A phenylalanine sits on a loop beside a partly hydrophobic helix in our target, the carrier domain-containing protein from Entotheonella factor. A 94-residue minibinder lays its first two helices across this site. All structures and changes in binding described here are computed predictions, not measurements.

Target sequence: MTIRETVLHYLAEVVTDYASFRLPDDVTDATKLDAFWLDSVVYTAFISRLEEALGYIPPSILEGPLFPETIGDLVGIYEGAVKE

Starting binder: KDFERILNQALLKFVRKVKKLFKENGIEESEEDVEEAALILFGRKSEGRDIDEEDVQEALSKFGFDDPDIVEIILELIEEAFRNFEKIIKEKLQ

Each variant is built from and compared with the reference, the best design so far. Mutations always refer to the binder.

## Variant 1

Q: Would Q9→R with E32→K help or hurt the interaction?

A: Neither, the prediction says. On helix 1, glutamine 9 hydrogen-bonds to the backbone of target I61 and G64. Arginine extends those bonds to S60, E63 and L66 and reaches the loop phenylalanine, F67. On helix 2, lysine 32 gives up a salt bridge to target R49, which may cancel any gain.

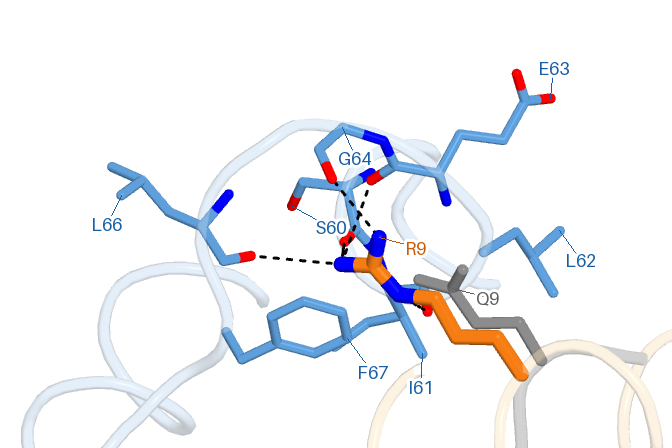
Q9→R beside target S60–G64, L66 and F67, with the old side chain gray, the new one orange and the target blue. Each close-up shows one of several predicted models, with close polar atoms joined by dashes; only those that persist from model to model count as bonds in the text.

## Variant 2

Q: Does the R5→S, E35→W variant bind less well than the reference?

A: Yes, predicted binding is far weaker. In the reference, arginine 5 lies along target P65, L66 and F67, and glutamate 35 rests against target A45. The variant cannot be placed reliably, so its contacts offer no explanation.

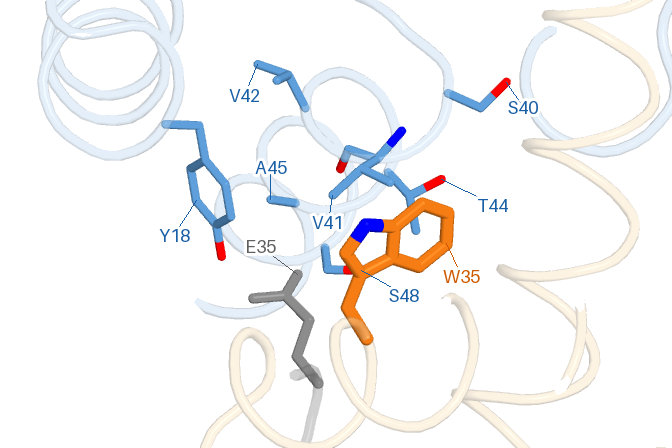
E35→W laid onto the reference pose, near target V41, T44, A45 and S48.

## Variant 3

Q: Do K19→N and E31→H make a better binder?

A: No, it is predicted to be no different. Position 19 loses its salt bridge to target E52, while histidine 31 removes a negative charge near E52 and meets target S48. Lost attraction and relieved repulsion may balance.

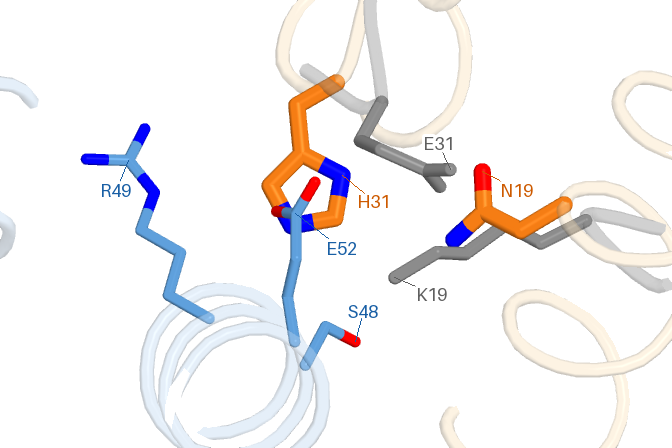
E31→H and K19→N with target S48, R49 and E52.

## Variant 4

Q: What should N8→Q and K19→H do to target engagement?

A: Weaker engagement is expected. The mutations replace the asparagine that hydrogen-bonds to target S40 and the lysine paired with target E52. The new pose is too uncertain to show which matters.

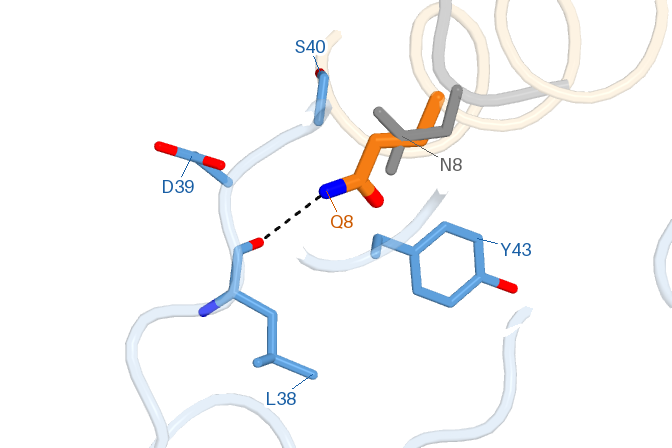
N8→Q with target L38, D39, S40 and Y43.

## Variant 5

Q: Is binding increased, decreased or unchanged by E4→V, E31→Y and L39→I?

A: About unchanged, as modelled. Position 4 stays peripheral, and tyrosine 31 still touches target E52. Isoleucine 39 keeps target V41 and trades T44 for A45, suggesting room for different hydrophobic shapes.

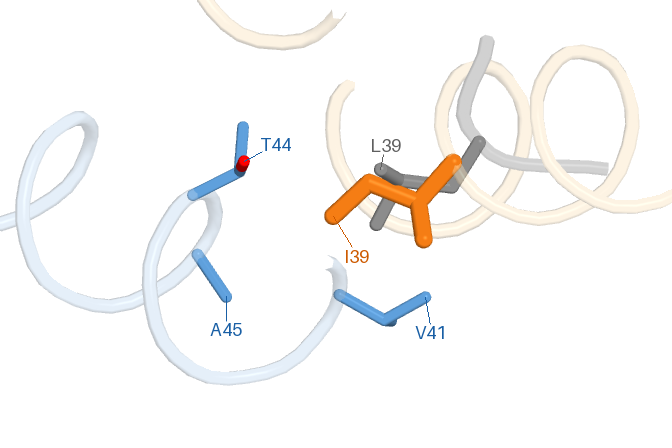
L39→I with target V41, T44 and A45.

## Variant 6

Q: How do Q9→R and E31→M affect the thermodynamic favourability of binding?

A: It is predicted to rise, and this becomes the reference. Arginine 9 again bonds along more of the target loop than glutamine does, while binder R5 shifts from that loop's backbone to a salt bridge with target E69. Methionine 31 only grazes target E52 but removes a like charge. Unlike variant 1, this design keeps the bridge to target R49, though neither mutation can take sole credit.

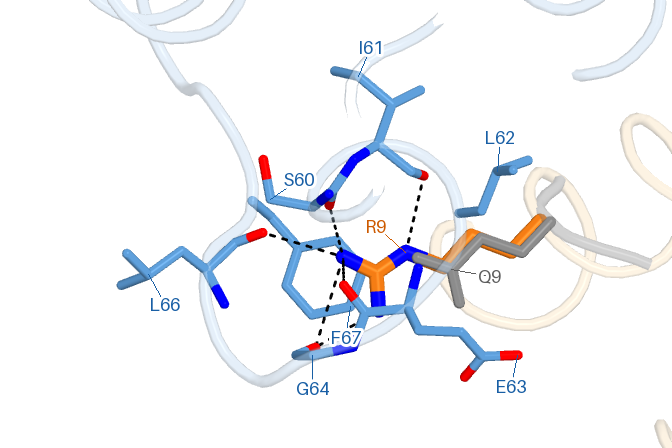
Q9→R with target S60–G64, L66 and F67.

## Variant 7

Q: Would R5→Q and N8→K help or hurt?

A: Neither, really, in the prediction. Lysine 8 exchanges a hydrogen bond to target S40 for one to the L38 backbone and reaches F67. Glutamine 5 keeps target F67 but loses the E69 salt bridge, possibly an even trade.

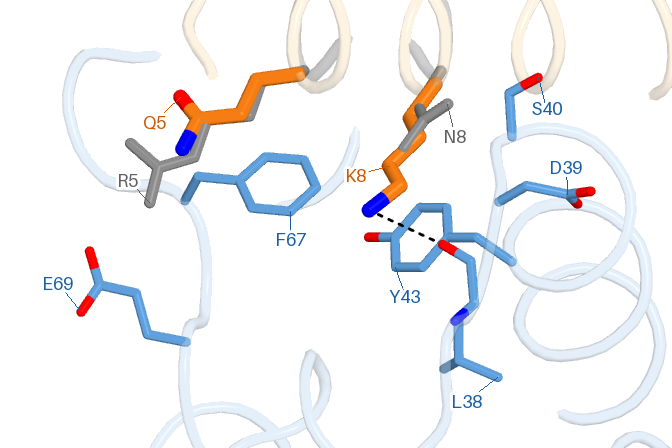
N8→K and R5→Q with target L38, S40, Y43, F67 and E69.

## Variant 8

Q: Does the N8→K, L12→V, E32→D variant bind less well than the reference?

A: No, it is predicted to bind better, and all three mutations carry forward. Lysine 8 again reaches target L38 and F67, this time with binder R5 intact. Where leucine 12 touches target I47 and L62, valine nestles against Y43, T44 and I47. Aspartate 32 lacks glutamate's bridge to target R49 here, so the gain plausibly comes from helix 1.

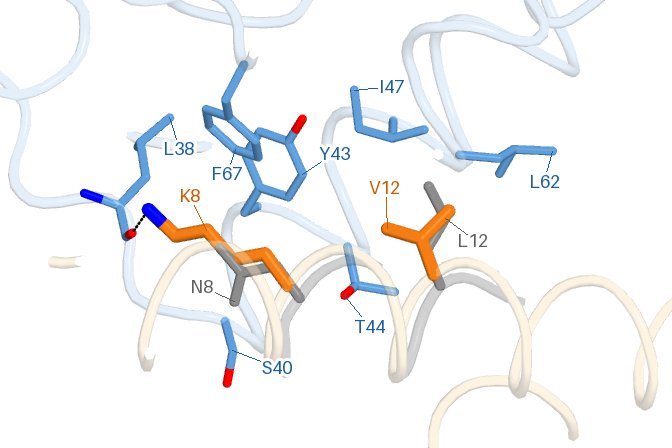
N8→K and L12→V with target L38, Y43, T44, I47, L62 and F67.

## Variant 9

Q: Do K13→Q and E35→V make a better binder?

A: No, a worse one, by prediction. Glutamine 13 keeps lysine's contacts with target L62 but loses the E63 salt bridge. Valine 35 trades a hydrogen bond to target S48 for contact with V41. Either loss could contribute.

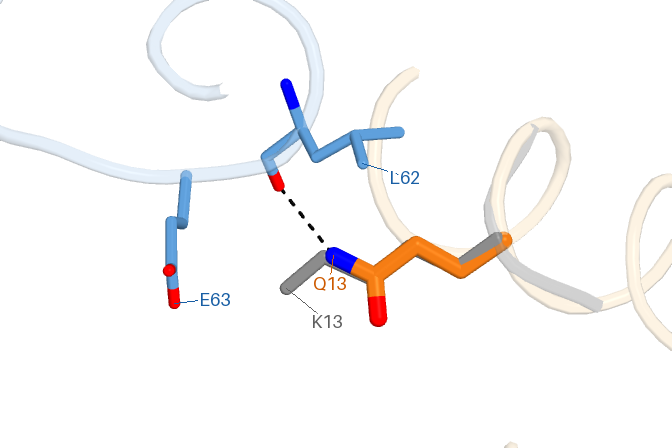
K13→Q with target L62 and E63.

## Variant 10

Q: What follows for target engagement from R5→Q, V12→A and E35→L?

A: Much weaker engagement is predicted. Glutamine 5 cannot form the salt bridge to target E69, alanine 12 withdraws from target Y43 and I47, and leucine 35 leans on target A45 instead of bonding to S48. These losses may add up.

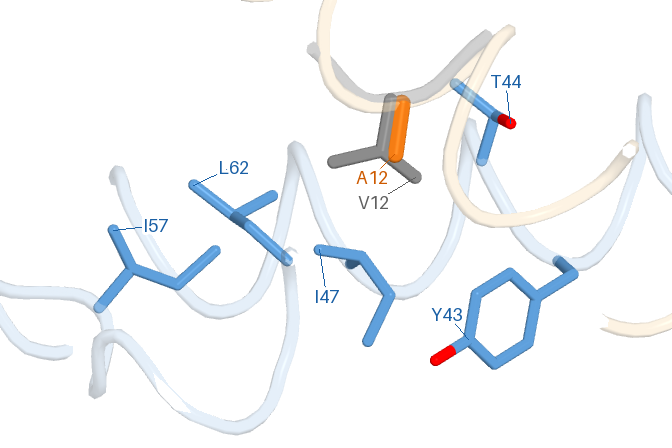
V12→A with target Y43, T44, I47, I57 and L62.

## Variant 11

Q: Do R16→W, E35→N and L39→N leave binding increased, decreased or unchanged?

A: Decreased, as computed. Tryptophan 16 still touches target I57 and L62 but forfeits arginine's bridge to E51. Asparagine 35 bonds to the target's V41 backbone instead of S48, and asparagine 39 leaves target T44 to bond with S40. The new hydrogen bonds apparently fail to compensate.

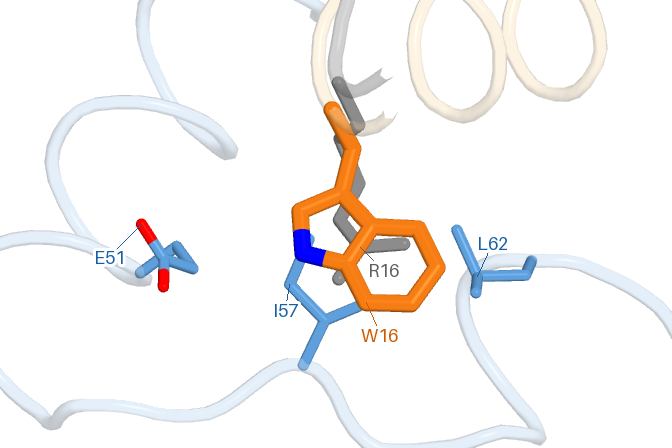
R16→W with target E51, I57 and L62.

## Variant 12

Q: How does the favourability of binding respond to S30→P and L39→D?

A: It is predicted to fall sharply. Aspartate 39 hydrogen-bonds to target S40 but loses leucine's contact with T44, and a charge against the target's hydrophobic V41 is probably costly. Position 30 has no lasting target contact either way, though proline could alter its loop.

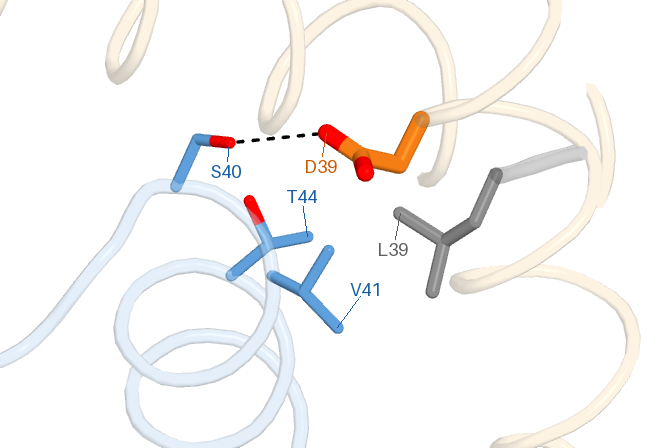
L39→D with target S40, V41 and T44.

## Variant 13

Q: Would V12→I and E35→I help or hurt the interaction?

A: They hurt, the prediction says. Isoleucine 12 touches target Y43, T44 and I47 just as valine does, while isoleucine 35 swaps the hydrogen bond to target S48 for contact with A45. The contacts do not settle the cause.

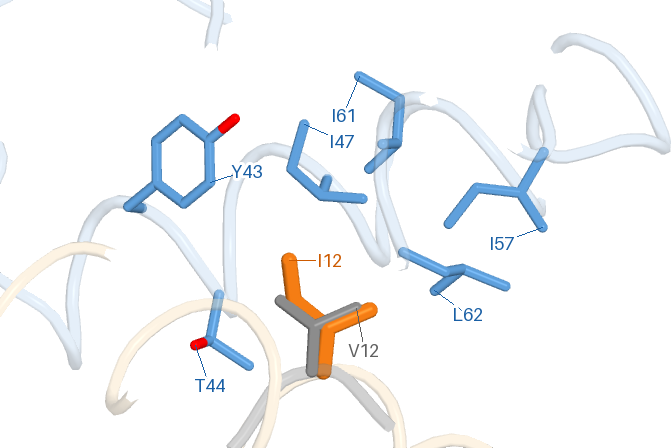
V12→I with target Y43, T44, I47, I57, I61 and L62.

## Variant 14

Q: Does the K8→R, K19→S variant bind less well than the reference?

A: Yes, far less well, as modelled. In the reference, lysine 8 fits among target L38, S40, Y43 and F67, whereas lysine 19 merely brushes target S48. Arginine's broader tip may fit poorly, but without a reliable pose that is a guess.

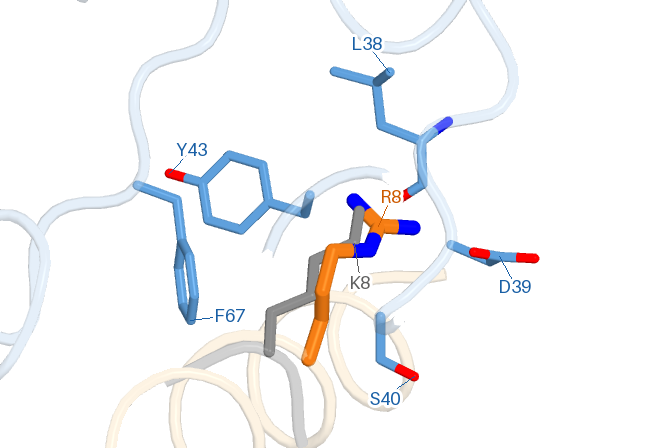
K8→R with target L38, D39, S40, Y43 and F67.

## Variant 15

Q: Do K1→N, V12→A and L39→M improve this binder?

A: No, predicted binding is much the same. Position 1 hardly meets the target, and methionine 39 preserves leucine's contacts with target V41 and T44. Alanine 12 loses valine's packing, but its backbone hydrogen-bonds to target T44. Alanine alone therefore seems unlikely to explain variant 10.

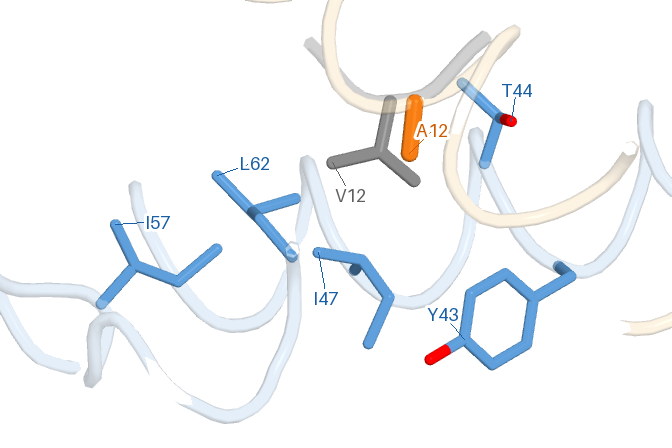
V12→A with target Y43, T44, I47, I57 and L62.

## Variant 16

Q: What should L11→K and E35→V do to target engagement?

A: Stronger engagement is expected, and this becomes the reference. Lysine 11 lies against target S40 and T44 as leucine does, and adds a hydrogen bond to S40. Valine 35 gives up the bond to target S48, which binder K19 now takes over. E35→V also appears in the poorer variant 9, so the gain may come from lysine 11 or from the combination.

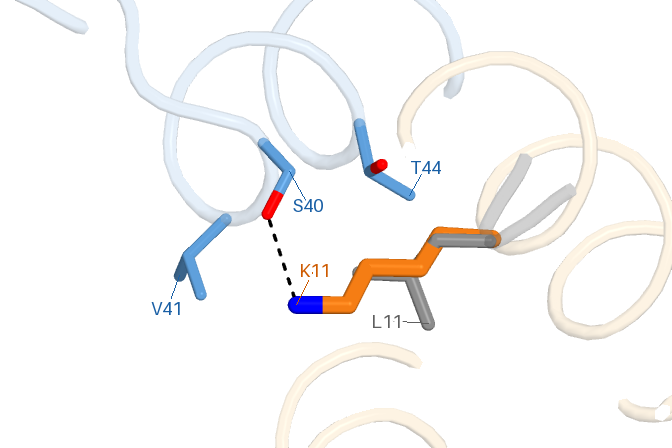
L11→K with target S40, V41 and T44.

## Variant 17

Q: How do K19→R and I74→K affect the favourability of binding?

A: It drops steeply in the prediction. Lysine 19 hydrogen-bonds to target S48 and bridges to E51 and E52, whereas arginine keeps only the E52 bridge. Binder K23 also loses its bridge to target E52. Position 74, on helix 4, makes no consistent target contact, but a charge replacing isoleucine could disturb the binder's fold.

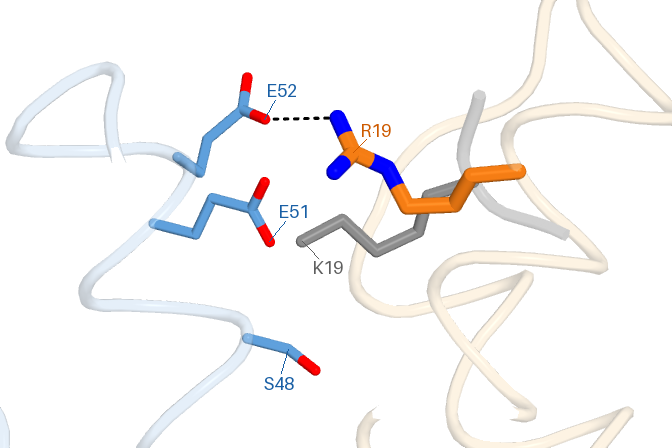
K19→R with target S48, E51 and E52.

## What this target wants

The best design is variant 16, predicted to bind far better than the start, with a confidently modelled interface. It carries N8→K, Q9→R, L11→K, L12→V, E31→M, E32→D and E35→V.

Final binder: KDFERILKRAKVKFVRKVKKLFKENGIEESMDDVVEAALILFGRKSEGRDIDEEDVQEALSKFGFDDPDIVEIILELIEEAFRNFEKIIKEKLQ

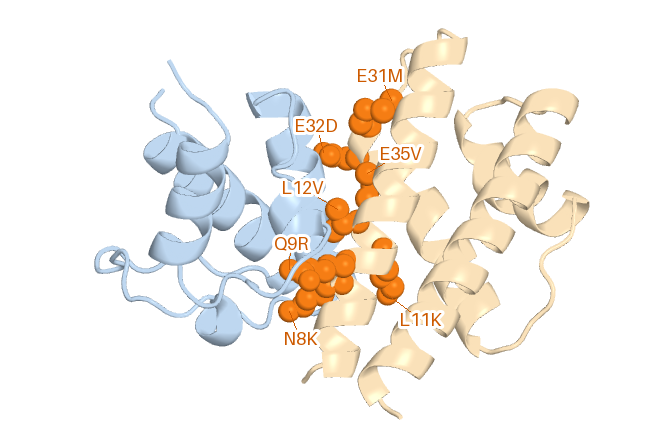
The final complex, with the target pale blue, the binder pale orange and side chains that differ from the start as orange spheres.

The predictions favour long, positive side chains along helix 1, whose carbon stems pack while their tips make polar bonds. Binder K8 and R9 bond to the target's loop backbone and both touch its F67, while binder K11 bonds to target S40. Binder R5, K13 and R16 pair with target E69, E63 and E51 respectively, and binder K19 and K23 share target E52.

Against the target's helix, they favour modest hydrophobic residues: valine at binder positions 12 and 15, and leucine at 39, where isoleucine and methionine are tolerated. Elsewhere on helix 2, the best design has a neutral residue 31 beside target E52 and an acidic residue 32, which bridges to target R49 in the final model.

Because mutations arrive in groups, the cautions are inferences. The predictions argue against polar or acidic residues at binder position 39, tryptophan at 35, removing the charge at 13 or 16, and assuming that arginine can stand in for lysine at 8 or 19.